# Tuning a minibinder against an Anaerovibrio DUF1566 protein

The target is a DUF1566 domain-containing protein from Anaerovibrio, possibly just one domain of it. The site consists mainly of beta strands and neighbouring loops, including both ends of the chain.

Target sequence: MINLYCNNPTAGKKDGTAISQDNTQTAPLAVTLKLQEQKAVKCAIRTDTGYKTVDGVNISFAYYDGAEYQTTGGNIGNWYVCMDNNYSTAEDALSKGKWGHSADITADVTDTNVILWVKYDATNETTPINDTSTAVCLKTTVEAV

Starting 78-residue binder: MTITITLGDIIIKLRFYKNGSVEFEFEDKNGKRLPEEQRKALRNMLKSLGFDKGFIPLNNAVYFDEKEPKKKKKKKKK

This is the structural model for those sequences.
């Protein structure tokens, strides 16, 4: 299996706290901010030991409509991802990152951390409504090694 | 759940997850991992049958800090 990790994960290590899957909400990737702010969090992806990805990894966002995940809807448009480039802080990543709604990793992802950054952009929001309906969407093929 | 399929001297192991994703393992009859070119061919066959549709949704949450909680309570209807 492949997972997303938070809590200051280190490149090439196996640290970090696993993010919950499948809309279980037991350990979400949480961003806390004020209206008109942006905030980034450091993340990692890695496989379980004994597995690797094949044919790359696509990272995007999906919206849970109450029954299934959709590629449009909700606040998908406020979530962004960028690949790491040795950013020392979230503020560094915010100012220098090449942010988009998706990212691709062409190399195999293995059982050590590949660092990426995720942000929420509340710049154009006018009401402070909490939202748990969005997910980071990892699309890949995983194979035992 | 793991399903094992035997095709002659080839063993295909599929581990299924709730979100529809599948993990692959390809072995010979002795449990040894198949050569890379054989694994690539088997992956492509499985993908053509729809076993590449898995994605893993990792839960996000956004929480807004309330300005001055006492004052925010008073603005509930305004």
């Amino acid at each position: 299996m492949i997972n997303l990790y938070c809590n200051n994960p280190t490149a090439g290590k196996k640290d970090g706290t696993a993010i919950s899957q499948d809309n279980t909400q037991t350990a979400p990737l949480a961003v806390t901010l004020k209206l008109q702010e942006q905030k980034a969090v450091k993340c990692a992806i890695r496989t379980d030991t004994g597995y690797k990805t094949v044919d790359g990894v696509n990272i995007s966002f999906a919206y849970y409509d109450g029954a299934e995940y959709q590629t449009t809807g909700g606040n998908i448009g406020n979530w962004y991802v960028c690949m790491d480039n040795n950013y020392s802080t979230a503020e560094d990543a915010l100012s220098k990152g090449k942010w988009g709604h998706s990212a691709d990793i062409t190399a195999d992802v293995t059982d050590t951390n590949v660092i990426l950054w995720v942000k929420y952009d509340a710049t154009n929001e006018t009401t402070p409504i909490n939202d748990t309906s969005t997910a980071v969407c990892l699309k890949t093929t995983v194979e035992a090694v | 759940m793991t399903i094992t399929i035997t095709l002659g001297d080839i063993i295909i192991k599929l581990r299924f997850y709730k979100n529809g994703s599948v993990e692959f393992e390809f072995e010979d009859k002795n449990g040894k991992r198949l050569p890379e070119e054989q694994r690539k061919a088997l992956r492509n066959m499985l993908k053509s049958l729809g076993f590449d549709k898995g994605f893993i949704p990792l839960n996000n949450a956004v929480y807004f800090d309330e300005k001055e909680p006492k004052k925010k309570k008073k603005k509930k209807k305004k």

All structures and outcomes here are computed predictions, not laboratory measurements. Each trial mutates the best binder so far, the incumbent, and is judged against it.

## Trial 1: Y17Q and L58M

Y17Q with L58M is predicted to be neutral, so the starting design stays. Glutamine still rests against target M1. Methionine keeps leucine's backbone hydrogen bond to target V136 and its packing against L4 and L138, trading I19 for N3 and V136. A flexible hydrophobic replacement appears tolerable here.

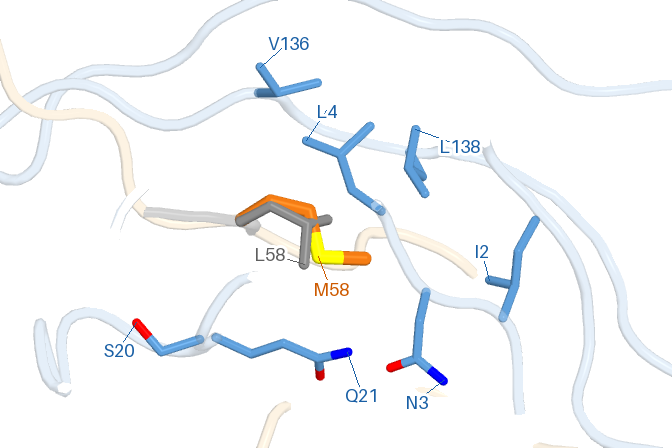
L58M near target L4, V136 and L138, with the old side chain gray, the new one orange and target residues blue. These views use one predicted model apiece and draw its polar contacts as dashes; a bond that most other predictions lack is treated as absent in the text.

## Trial 2: N59E

N59E is expected to reduce affinity and is dropped. The asparagine, in binder strand 4, hydrogen-bonds to target S20 and nestles against N23, Q25 and P28. A longer, charged side chain may suit this loop poorly, but the variant cannot be placed reliably.

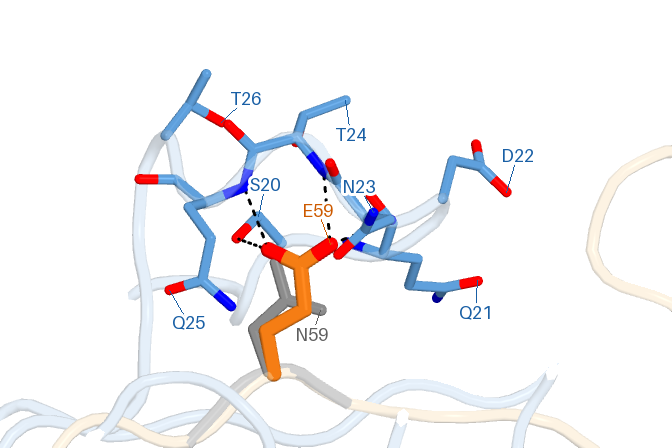
N59E beside target residues S20 through T26.

## Trial 3: R39W

The prediction for R39W is deleterious. Arginine reaches from the binder's helix to form a salt bridge with target E143, which a bulky, uncharged tryptophan cannot do. That loss is a plausible cause, although no dependable pose emerges to confirm it.

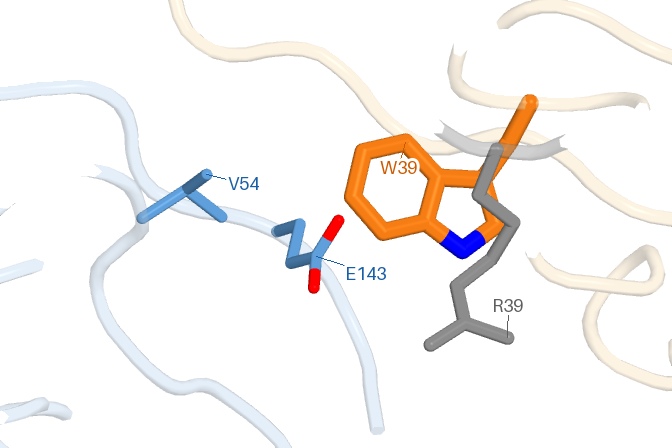
R39W with target V54 and E143.

## Trial 4: E23D

E23D is predicted to be beneficial and joins the incumbent. The shorter acid in binder strand 3 still hydrogen-bonds to the target's M1 backbone and touches Y51 and V142, but stops packing against M1. Binder R43 and K47 gain contacts with target T141, while binder R33 loses its salt bridge to target E143. The shorter reach may let the helix settle better.

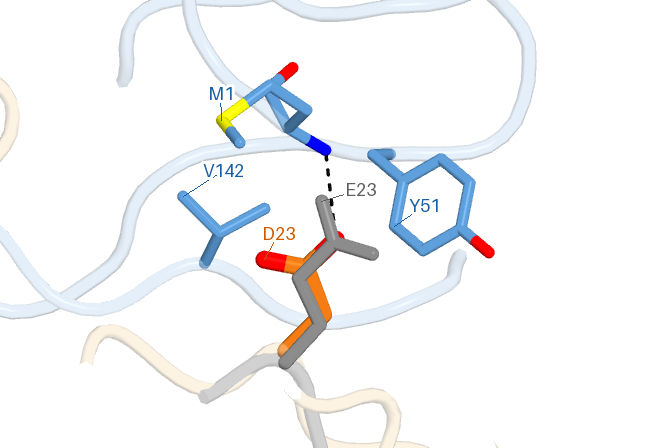
E23D with target M1, Y51 and V142.

## Trial 5: G54A and N59E

Together, G54A and N59E are expected to reduce affinity, and the pair is discarded. Binder position 54 only grazes the target either way. Glutamate retains most of asparagine's loop contacts but lies near target D22, suggesting repulsion between the acids.

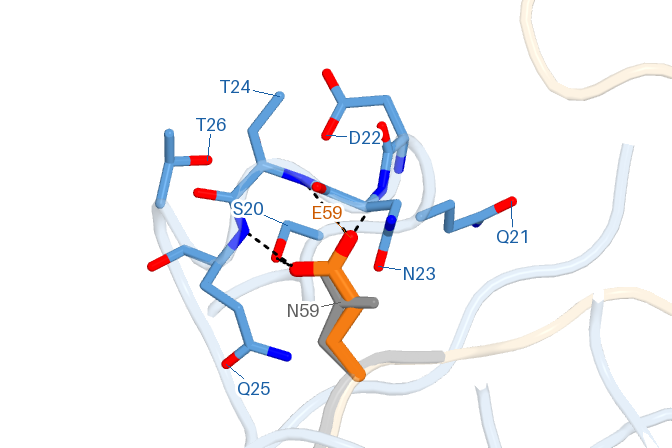
N59E near target S20, D22, N23 and Q25.

## Trial 6: K47R

K47R is predicted to be deleterious. Arginine preserves this helix position's salt bridge to target D55 and hydrogen bond to T141. The cost may lie elsewhere, since binder D23 loses its hydrogen bond to target M1 and its packing against Y51.

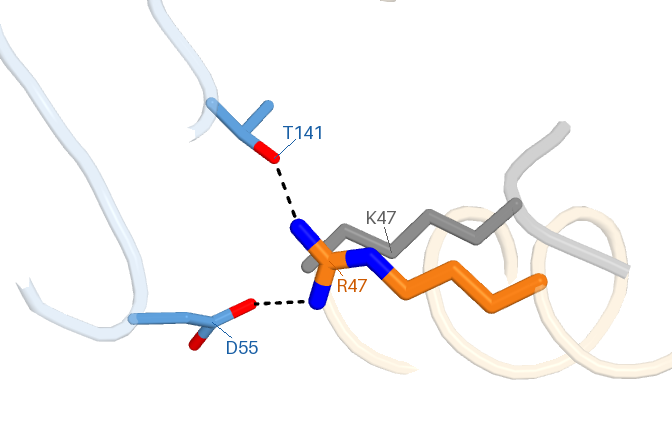
K47R with target D55 and T141.

## Trial 7: E25D and K53R

Reduced affinity is expected from E25D with K53R. Aspartate contacts target A144 as glutamate does, and arginine merely brushes target K139 and T140, where lysine has no consistent partner. Binder K47 loses its hydrogen bond to target T141, but neither mutation can be singled out.

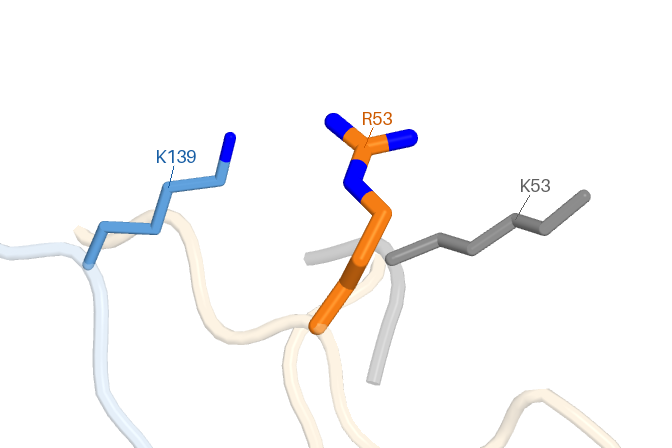
K53R beside target K139.

## Trial 8: Y17M and F55I

Y17M plus F55I is predicted to be strongly deleterious. In the incumbent, the tyrosine lies against target M1, and the phenylalanine against target Y69, C137 and K139. Without these rings the binder has no reliable placement, and either loss could be responsible.

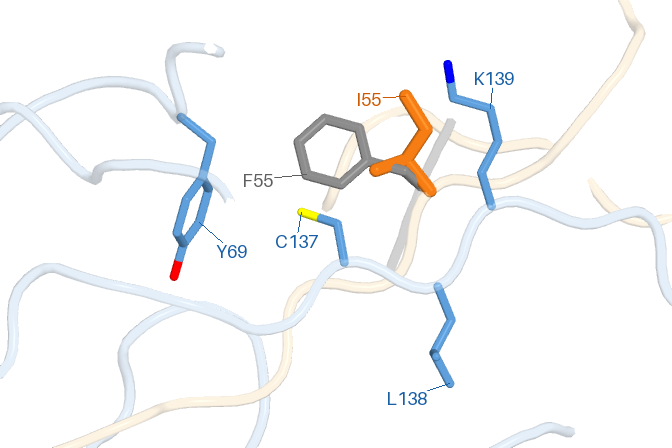
F55I with target Y69, C137, L138 and K139.

## Trial 9: K53V

K53V is expected to reduce affinity. Valine adds packing against target T140 and T141 that lysine lacks, while binder R43 loses touch with target T141, and binder I56 with target M1. These exchanges do not clearly explain the result.

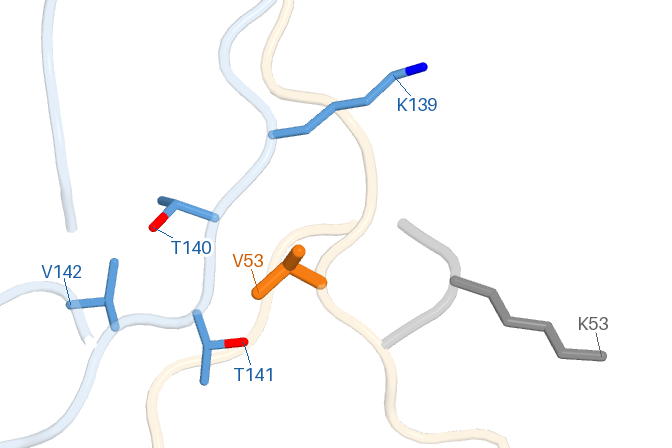
K53V near target K139 through V142, with the old binder laid onto the new pose.

## Trial 10: N60S

N60S is predicted to be neutral and is not kept. Serine holds the backbone pairing with target T134 and the contact with W79. It gives up packing against target T134 and A135 but adds a hydrogen bond to that threonine's backbone, perhaps an even trade.

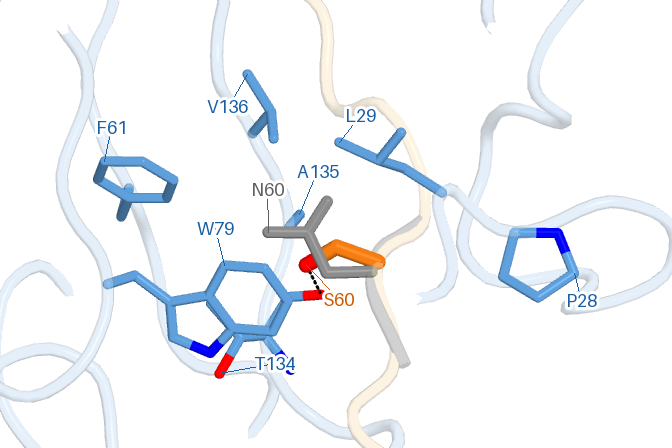
N60S among target W79, T134 and A135.

## Trial 11: F24L

For F24L, the predicted effect is deleterious. Leucine maintains binder strand 3's backbone pairing with target V142 and A144, and still touches T141. However, binder R39 and R43 lose packing against target E143 and T141, respectively, so the larger ring may help position the helix.

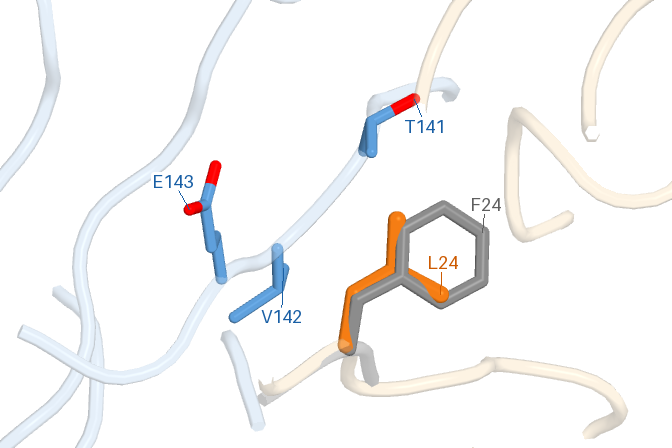
F24L with target T141, V142 and E143.

## Trial 12: N59E and F64D

N59E combined with F64D is expected to enhance affinity, and both enter the incumbent. Binder strand 4 slides two residues along its site. Position 59 leaves the target's S20 loop, pairs with the backbone of target L29 and V31, and hydrogen-bonds to N130. Binder D64 keeps only target L35 and P128 from phenylalanine's broad, largely hydrophobic patch.

Both acids may fit the old alignment poorly and so favor the new one. N59E alone is predicted to be deleterious in the starting design, so its effect seems to depend on context.

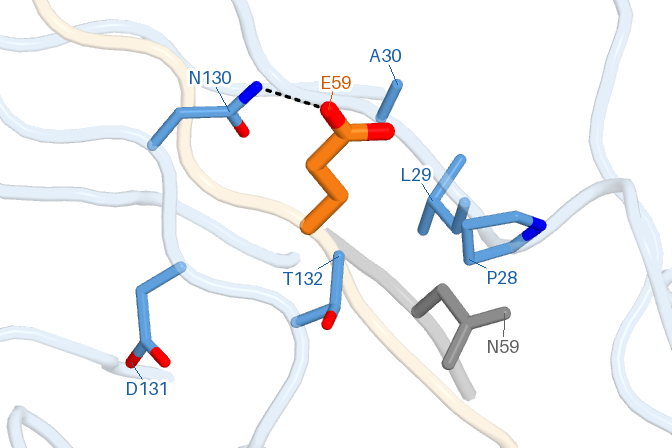
N59E near target P28, L29, A30 and N130, with the old binder laid onto the new pose.

## Trial 13: A61W and Y63D

A61W with Y63D is expected to leave affinity about unchanged, so the incumbent stands. Tryptophan adds contact with target N130, while aspartate swaps tyrosine's packing against target T32, L33 and K34 for P128. Both positions keep their backbone pairing, which may explain the tolerance.

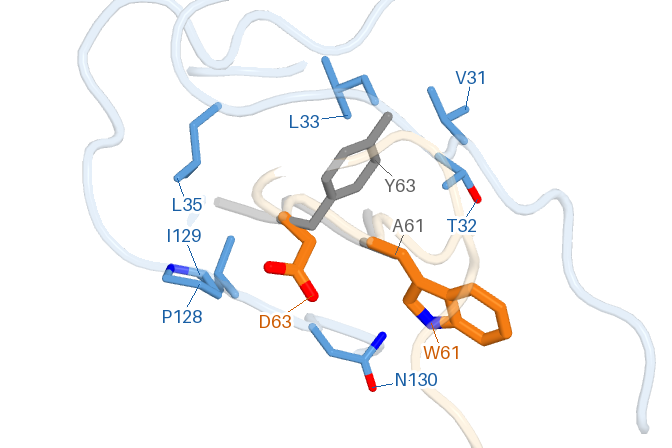
A61W and Y63D near target V31, T32, L33, P128 and N130.

## Trial 14: F26V and I56P

F26V and I56P together are expected to reduce affinity sharply. In the incumbent, binder F26 leans on target E143, while binder I56 fits against target L4, I19 and L138 and pairs with V136. Proline lacks a backbone amide hydrogen and could disrupt the strand, but there is no trustworthy pose, and F26V may contribute.

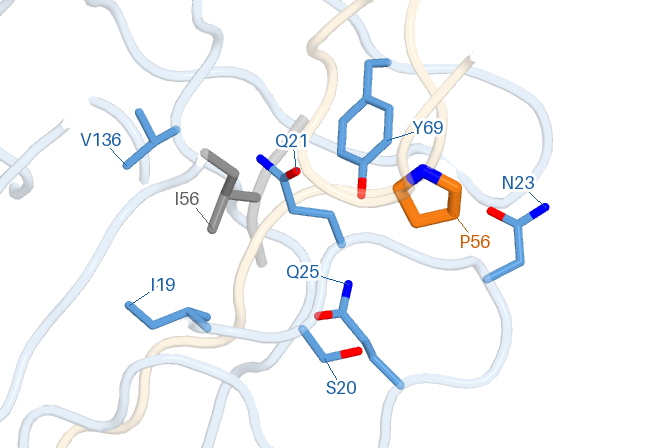
I56P near target I19, Y69 and V136, with the variant laid onto the earlier design's pose.

## Trial 15: K18R and E59D

K18R with E59D is predicted to be strongly deleterious. Arginine loses the binder loop's contact between lysine and target D22. The pose slips back toward the earlier alignment, with aspartate in the target's S20 loop, away from V31 and N130. Being similar in size to asparagine, aspartate may fit that loop too readily, though its effect is not isolated.

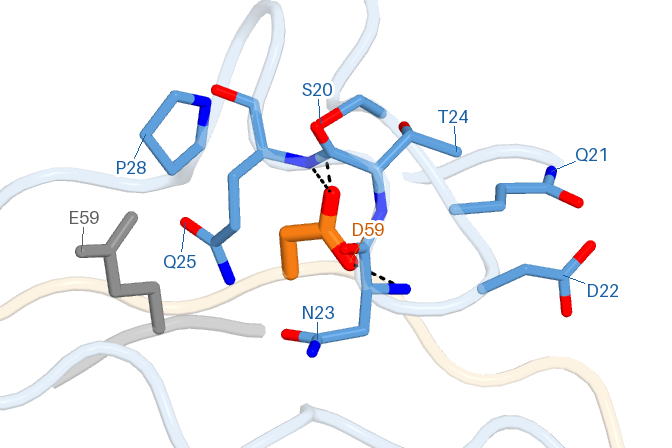
E59D near target S20 through Q25 and P28, with the old binder laid onto the new pose.

## Trial 16: Y17F and R43Y

Y17F plus R43Y is expected to reduce affinity. Phenylalanine keeps contact with target M1 and adds D22. The new tyrosine packs more widely than arginine but replaces the salt bridge to target E143 with a hydrogen bond. Lost charge pairing is a plausible cause, although Y17F may share responsibility.

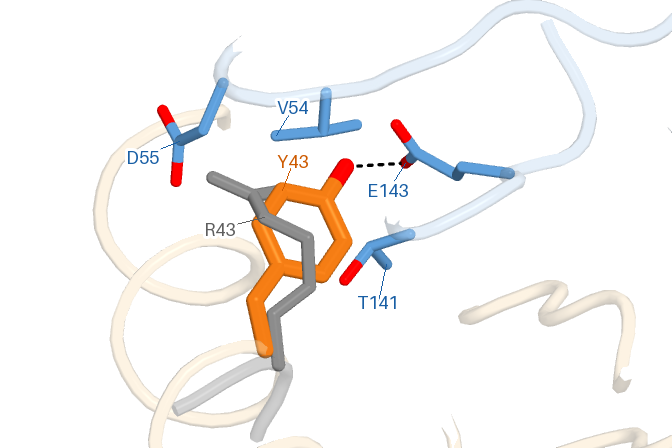
R43Y with target V54, D55, T141 and E143.

## Trial 17: F55I

On its own, F55I is predicted to be strongly deleterious. Isoleucine still touches target Y69 and C137 but no longer reaches A62. Binder E59 and N60 also lose hydrogen bonds to target N130 and Y120, respectively, suggesting that the flat ring helps seat the whole strand.

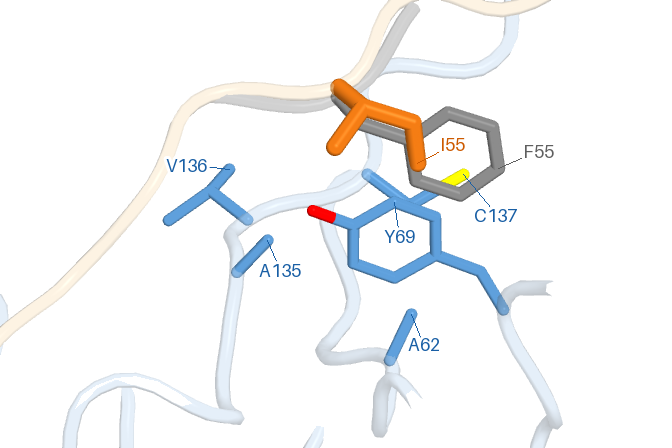
F55I with target A62, Y69 and C137.

## Trial 18: K18P and G54A

K18P with G54A is predicted to be beneficial, and both are kept. Proline gives up lysine's contact with target D22 and only skims Q21, but nearby binder N19 and S21 gain hydrogen bonds to the target's I2 backbone. Alanine retains glycine's pairing with target L138. Both mutations restrict backbone freedom, so either might steady the bound shape.

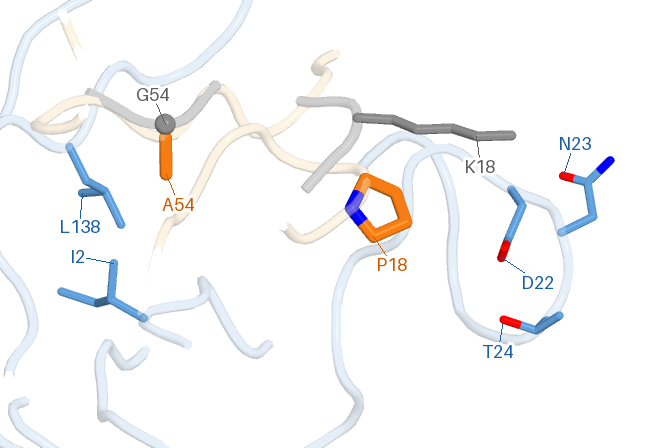
G54A and K18P with target I2, D22, N23, T24 and L138.

## What this target wants from a binder

The best design carries K18P, E23D, G54A, N59E and F64D. It is expected to have greatly enhanced affinity over the start, and its interface is modelled with confidence.

Final sequence: MTITITLGDIIIKLRFYPNGSVDFEFEDKNGKRLPEEQRKALRNMLKSLGFDKAFIPLENAVYDDEKEPKKKKKKKKK

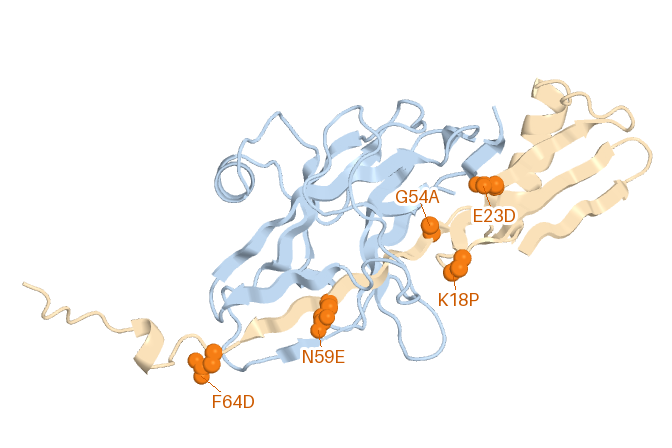
The final complex, with the target pale blue, the binder pale orange and side chains that differ from the start as orange spheres.

The predictions favor a long binder strand that pairs with target backbone on both edges, in the shifted alignment. There, hydrophobic side chains meet hydrophobic patches: binder I56 against target L4, I19 and L138; binder L58 against target L29, F61 and W79; and binder V62 against target L33, L35 and Y120. The aromatic ring at binder position 55 has the clearest individual support. Binder E59 and D64 are favored as a pair, as are P18 and A54, while positions 61 and 63 appear more permissive.

Near the target's C terminus, the predictions favor binder F24, a short acid at 23, lysine at 47, and arginines at 39 and 43 facing target E143. They argue against replacing those arginines with aromatics, shrinking binder F24 or F55, or placing an acid beside target D22. On the less certain evidence of paired mutations, they also disfavor proline at binder position 56 and aspartate at 59.